Side-chain substitutions in a minibinder against an archaeal Lrp/AsnC domain

A site that mixes exposed leucines, charged side chains and the polar groups of a β-strand poses a chemical problem: a binder must cover nonpolar surface while compensating the polar atoms it takes away from water. The target here was such a surface, on an Lrp/AsnC ligand binding domain-containing protein from unclassified Theionarchaea. All structures and binding outcomes were predicted by a model, and none was measured.

Target sequence: MTANFVIPQDVQRFFVLVDVEPGQEDAVMERLTQFPETKEIHLIAGKHDILLCIDIEKKILEESLEKGLKFIKGKIRPLSGVRDTDTLTVGKTFIRKAP

Starting binder, a helical protein of 87 residues: SKEADKYVKEHAKGLRRLLLKFLKNIGKYEDKEDEKNYRQFVEYGLPFFFERVEKELMPELEEETRKRYEEVKKLYEKAKEEIKKHQ

Predicted structure:
């Protein structure tokens, strides 16, 4: 069923919708690249400014959830230029393998 | 197998603590973002764990681990009902 997909086994993934102060988009994206937890950063159109994908080392579901939420609250939300975040905790992930 | 039993036992322990804390605090969280995130985890994150155990791991569990799992599943079902009440 998932033969053509990569299934991340050792991480708890979060997507974070980030609202930034006008004009701060590039600066915030640069700061976000500094975190090893960051896997993807996308400047997006619409209600929110940035779609961030982070992975937290997964050992036990409860610990990984709390570690991820603590990271977002403690490291991402306080960044200069960040107005707000909205966290989407990922339940299941399938990523299509490259040809 | 012994690996499946250990996996479920360890996750059941952590989820029991999380679910009891959630049930105690739902509707009363100081930080409303925390409440939202834990509610979303219960609604959208946890179903995959329970589905995997039911479909793949249940036959490999020792009796004690199965009992702990069933306790956690009851807490999970109760948490889902409490979410509906607080919506």
């Amino acid at each position: 069923m998932t033969a053509n997909f990569v299934i991340p086994q050792d991480v708890q993934r979060f997507f974070v919708l980030v609202d930034v102060e006008p004009g701060q988009e590039d600066a915030v994206m640069e700061r976000l690249t500094q975190f090893p937890e960051t896997k993807e950063i996308h400047l997006i159109a619409g209600k929110h400014d940035i779609l961030l994908c982070i992975d937290i080392e997964k050992k036990i579901l409860e610990e990984s959830l709390e570690k991820g939420l603590k990271f977002i609250k403690g490291k991402i939300r306080p960044l200069s230029g960040v107005r707000d975040t909205d966290t989407l905790t990922v339940g299941k992930t399938f990523i299509r393998k490259a040809p | 197998s012994k690996e499946a039993d250990k996996y479920v036992k360890e996750h059941a322990k952590g989820l029991r603590r999380l679910l009891l804390k959630f049930l105690k605090n739902i509707g009363k969280y100081e930080d409303k973002e925390d409440e939202k995130n834990y509610r979303q985890f219960v609604e959208y994150g946890l179903p995959f764990f329970f589905e995997r155990v039911e479909k793949e791991l249940m036959p490999e569990l020792e009796e004690e681990t199965r009992k702990r799992y069933e306790e956690v599943k009851k807490l999970y079902e109760k948490a889902k009902e409490e979410i509906k009440k607080h919506q």

In the starting model, the binder's first helix rested His11 against target Ile60 and Leu61, and Leu18 against Glu62. Its second helix laid Asn37, Tyr38, Phe41 and Phe49 along the patch formed by target Leu61, Leu65 and Leu69. Binder Asp31 and Asp34 paired with target Lys73, and binder Lys36 with target Asp86. Every substitution was made in the binder, and each variant was compared with its parent, the best design up to that point.

Glu33Ile/Phe41Lys was predicted to destabilize the complex, and the model could not place it reliably. In the second helix, Glu33 had sat near the like charge of target Asp86, while Phe41 had covered Leu61 and Leu65. A lysine against leucines could be costly, but the two effects could not be separated.

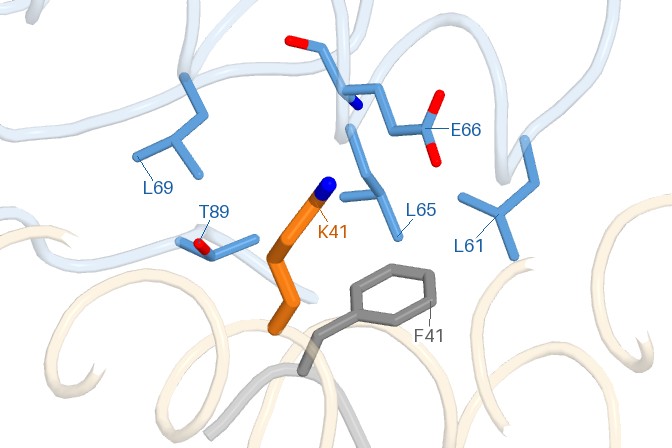
Phe41Lys near target Leu61, Leu65 and Leu69, with the old side chain gray, the new one orange and target residues blue. The close-ups each come from a single predicted structure, whose polar contacts are dashed; the description keeps to bonds found in a majority of the models.

Glu33Val also underperformed in silico and yielded no dependable binding mode. Removing an acid from beside target Asp86 might have been expected to relieve repulsion, so the starting contacts did not explain the loss.

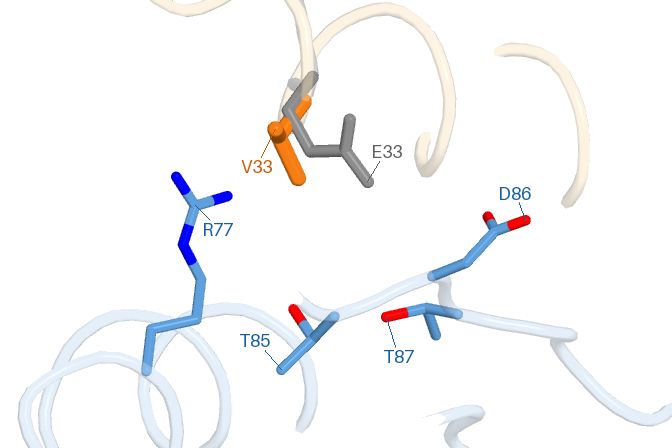
Glu33Val with target Arg77, Thr85, Asp86 and Thr87.

With Leu18Thr/Glu51Ala, the complex was predicted to be less stable, and its geometry was uncertain. Leu18 had leaned on target Glu62, whereas Glu51, in the second helix, only grazed Lys92. Shortening the leucine may have cost packing, although neither change was tested alone.

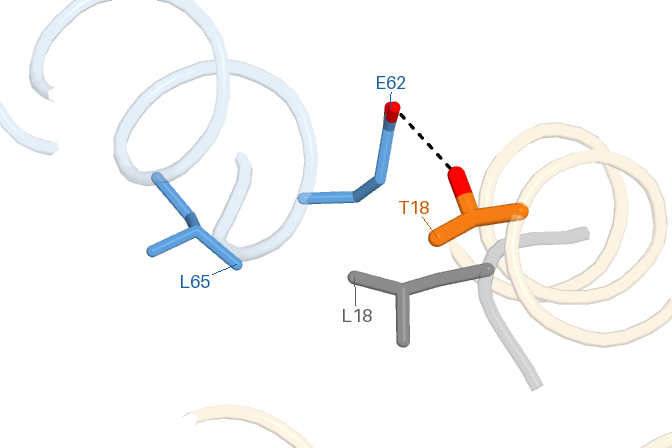
Leu18Thr with target Glu62 and Leu65.

Gly14His/Tyr38Arg underperformed in silico, again without a trustworthy placement. Gly14, in the first helix, had just reached target Glu62. Tyr38 had lain against Leu65, Glu66 and Leu69 and hydrogen bonded to Glu66. Either the added bulk at 14 or the exchange of a ring for a charge at 38 could have been responsible.

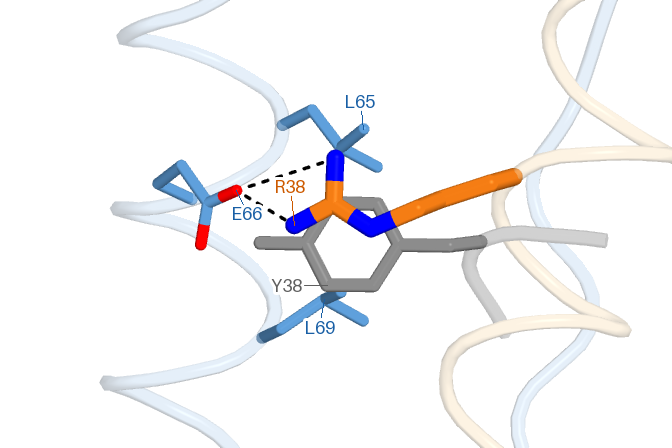
Tyr38Arg with target Leu65, Glu66 and Leu69.

Asn37Val was predicted to stabilize the complex. Asn37 had touched target Leu69, and valine kept that contact while adding Thr87, bridging the target's helix and strand. A small nonpolar group probably suited this spot better than an amide, which is costly to shield from water. Nearby, binder Gln40 gained hydrogen bonds to target Thr89 and Asp34 reached Leu69, while Tyr38 lost its hold on Glu66. This variant became the parent.

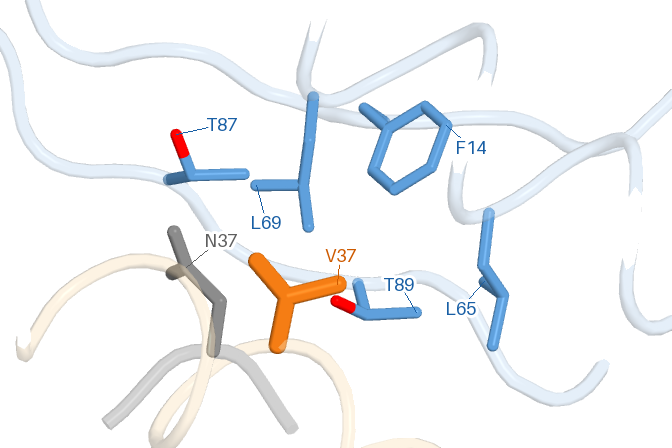
Asn37Val with target Phe14, Leu65, Leu69, Thr87 and Thr89.

On that background, Tyr38Arg outperformed the parent in silico and was kept. The tyrosine had been touching only target Leu65 and Leu69. Arginine gave up Leu65 but still lay against Leu69 and formed a salt bridge with Glu66, so its hydrocarbon stem and charged tip appeared to fit the border between nonpolar and acidic surface. Binder Val37 and Phe41 gained contacts, while Phe48 left target Gly91 and Lys92. The earlier double variant had contained both His14 and Asn37, so either difference could explain the contrast: a poor result for a pair need not rule out its parts.

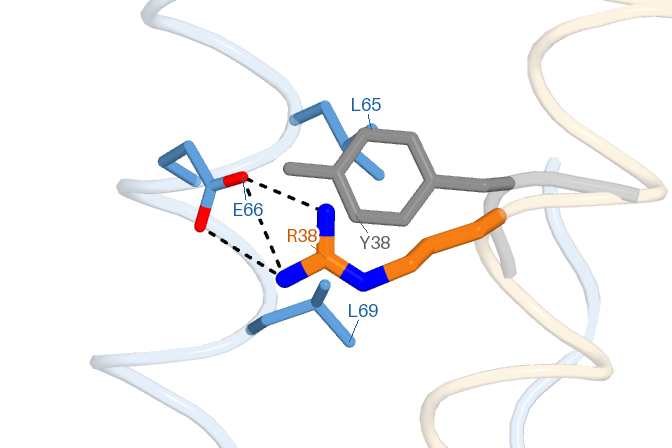
Tyr38Arg in the Val37 background, with target Leu65, Glu66 and Leu69.

Phe48Tyr performed about as well as the parent in silico and was not retained. Further along the second helix, Phe48 had rested on target Lys58, whereas tyrosine only brushed Gln9. The ring had already changed partners between designs, suggesting a loosely held position.

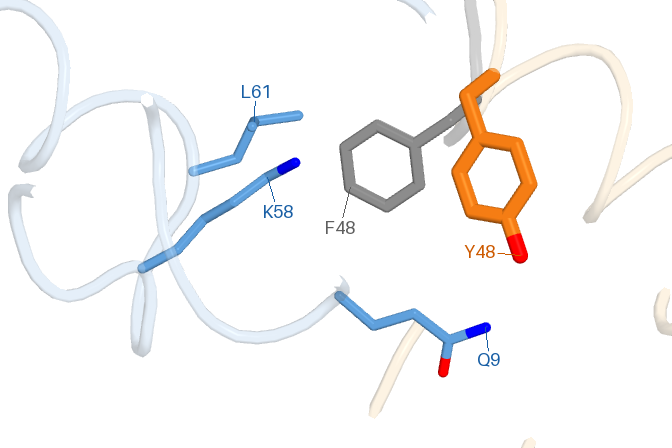
Phe48Tyr with target Gln9, Lys58 and Leu61.

Glu33Ile was predicted to destabilize the complex severely, leaving no reliable docked structure. In this parent, Glu33 formed a salt bridge with target Arg77 and hydrogen bonds to Thr85 and Thr87, including the Thr87 backbone. An isoleucine side chain can make none of these, and their loss likely outweighed any relief from the neighboring charge of Asp86.

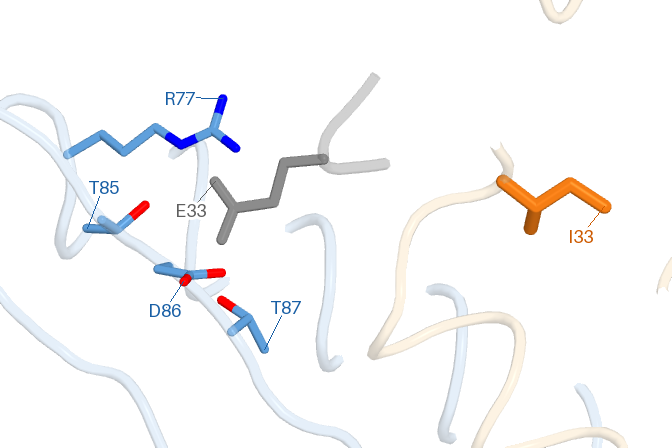
Glu33Ile overlaid on the parent's pose, with target Arg77, Thr85, Asp86 and Thr87.

Asp34Glu outperformed the parent in silico and replaced it. Both acids, early in the second helix, touched target Leu69 and paired with Lys73, so the direct contacts did not account for the gain. Glutamate's longer reach and greater helix propensity may have helped. Next door, binder Glu33 settled against target Thr85 and no longer held its charge close to Asp86.

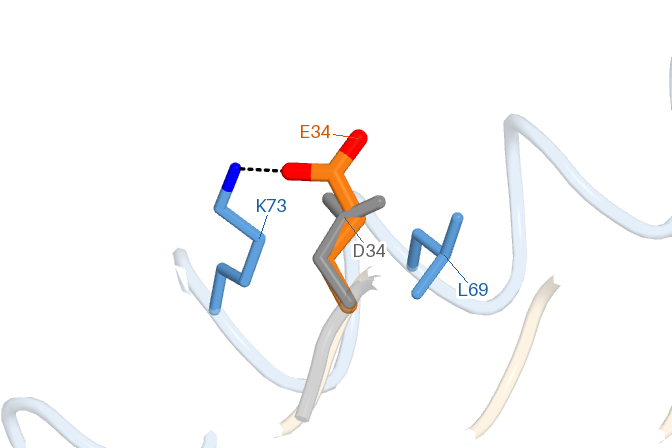
Asp34Glu with target Leu69 and Lys73.

Tyr44Asn was predicted to weaken the complex. Both side chains, in the middle of the second helix, merely skimmed the target from Thr89 to Lys92, leaving the loss unexplained by contacts. Asparagine's low helix propensity was one possible cause.

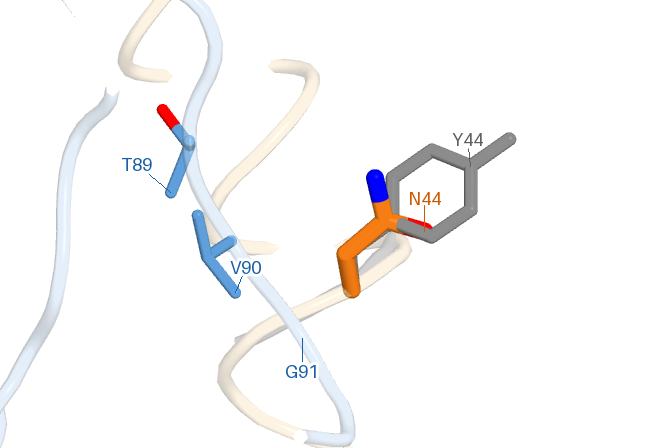
Tyr44Asn with target Thr89, Val90 and Gly91.

His11Glu/Gly45Asn was predicted to stabilize the complex greatly and became the parent. His11 had by now been touching only target Leu61, while glutamate lay against both Ile60 and Leu61 and hydrogen bonded to the Leu61 backbone. That leucine begins a helix, where exposed backbone NH groups commonly welcome a carboxylate. Gly45 had scarcely reached target Gln12, whereas asparagine hydrogen bonded to Thr89 and the Val90 backbone. Binder Lys21 also gained a salt bridge with target Glu66, although Val37 and Gln40 lost some contacts. Both new residues plausibly acted as polar anchors, but their shares of the gain were unknown.

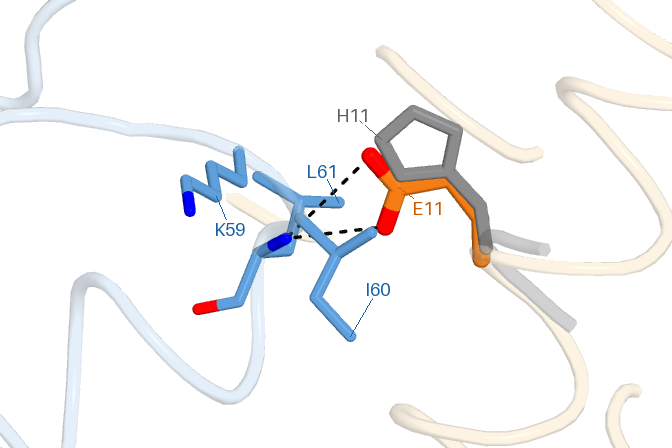
His11Glu with target Lys59, Ile60 and Leu61.

Phe49Met left predicted stability essentially unchanged, and the parent stayed. Methionine covered target Leu61 as phenylalanine had, suggesting that this second-helix position did not require an aromatic ring.

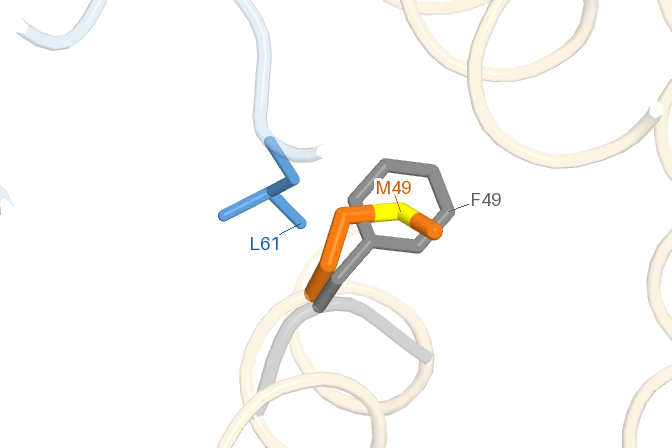
Phe49Met with target Leu61.

Glu33Tyr/Gln40Asn underperformed in silico. Tyr33 kept hydrogen bonds to target Thr85 and Thr87 and lay against Ile72, Lys73 and Arg77, but lost the Arg77 salt bridge and the bond to the Thr87 backbone. The shorter Asn40 gave up glutamine's contact with Leu88 and its bond to the Thr89 backbone. The added aromatic packing apparently did not compensate, though the loss could not be assigned to either substitution.

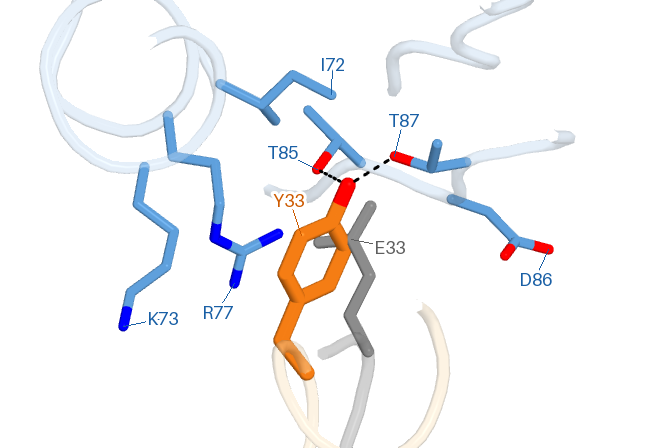
Glu33Tyr with target Ile72, Lys73, Arg77, Thr85 and Thr87.

For Leu15Lys/Lys21His, both in the first helix, the model predicted a large destabilization. Leu15 had covered target Leu61, while lysine paired with Glu63 instead. His21 had no persistent partner, forfeiting the salt bridge to Glu66. Binder Glu11 also lost its hold on Ile60 and Leu61 and came near the like charge of Glu63. The pair seemed to shift the helix at a cost that one new salt bridge could not repay.

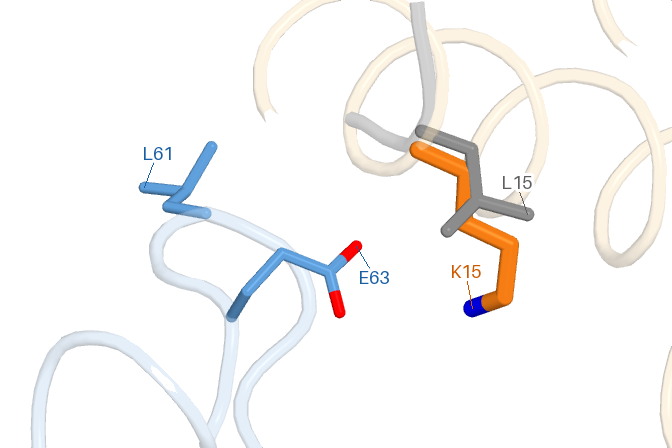
Leu15Lys with target Leu61 and Glu63.

Glu11Val underperformed by a wide margin in silico. Valine still touched target Leu61 but lost Ile60 and the backbone hydrogen bond. Further along the helix, binder Leu18 left target Leu65 and Lys21 left Glu66. Since histidine had also lacked that backbone bond, the result supported a role for glutamate in holding the first helix in place.

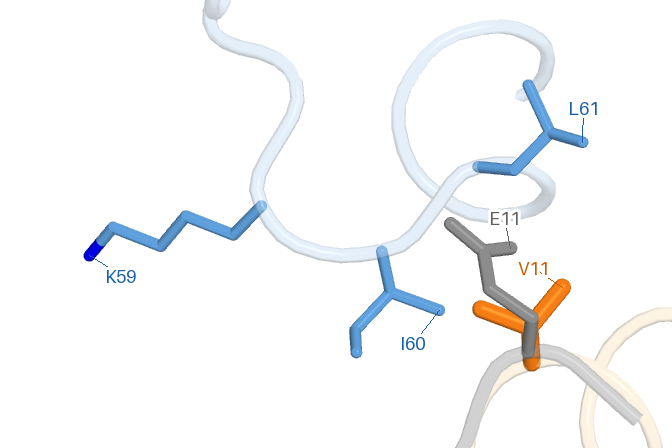
Glu11Val with target Lys59, Ile60 and Leu61.

Arg52Glu was roughly neutral in silico and was not carried forward. Arg52, in the second helix, had touched target Phe5 and hydrogen bonded to the Val6 backbone, whereas glutamate made no lasting contact. These interactions with the target's N-terminal loop evidently contributed little in the model.

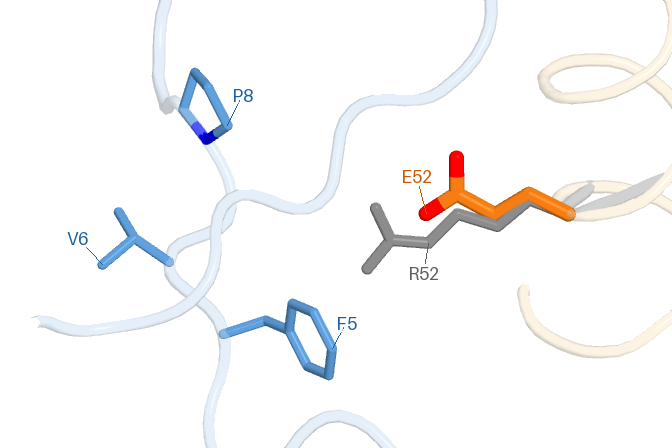
Arg52Glu with target Phe5, Val6 and Pro8.

The best design overall was His11Glu/Asp34Glu/Asn37Val/Tyr38Arg/Gly45Asn. It far outperformed the starting binder in silico, and its interface was modelled with confidence.

Final binder: SKEADKYVKEEAKGLRRLLLKFLKNIGKYEDKEEEKVRRQFVEYNLPFFFERVEKELMPELEEETRKRYEEVKKLYEKAKEEIKKHQ

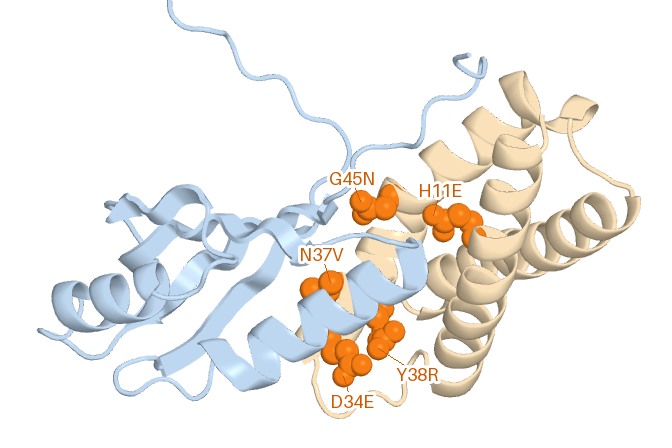
The final complex, with the target pale blue, the binder pale orange and side chains that differ from the start as orange spheres.

The predictions favored a nonpolar center held by well-placed polar groups. Target Leu61, Leu65 and Leu69 were covered by binder Leu15, Leu18, Val37, Phe41 and Phe49, with valine preferred to asparagine at 37 and methionine tolerated at 49. Around them, the model favored glutamate at 11 for the target's Leu61 backbone, at 33 for Arg77, Thr85 and Thr87, and at 34 for Lys73, along with arginine at 38 for Glu66. The best design also used Lys21 for Glu66, and Gln40 and Asn45 for the backbone of Thr89 and Val90, although these were never tested singly. Positions 48 and 52 accepted the changes tried. The predictions argued against aliphatic residues in place of Glu11 or Glu33, against asparagine at 44 and, less certainly because the evidence came from paired substitutions, against lysine at 15 or 41, facing the target's leucines.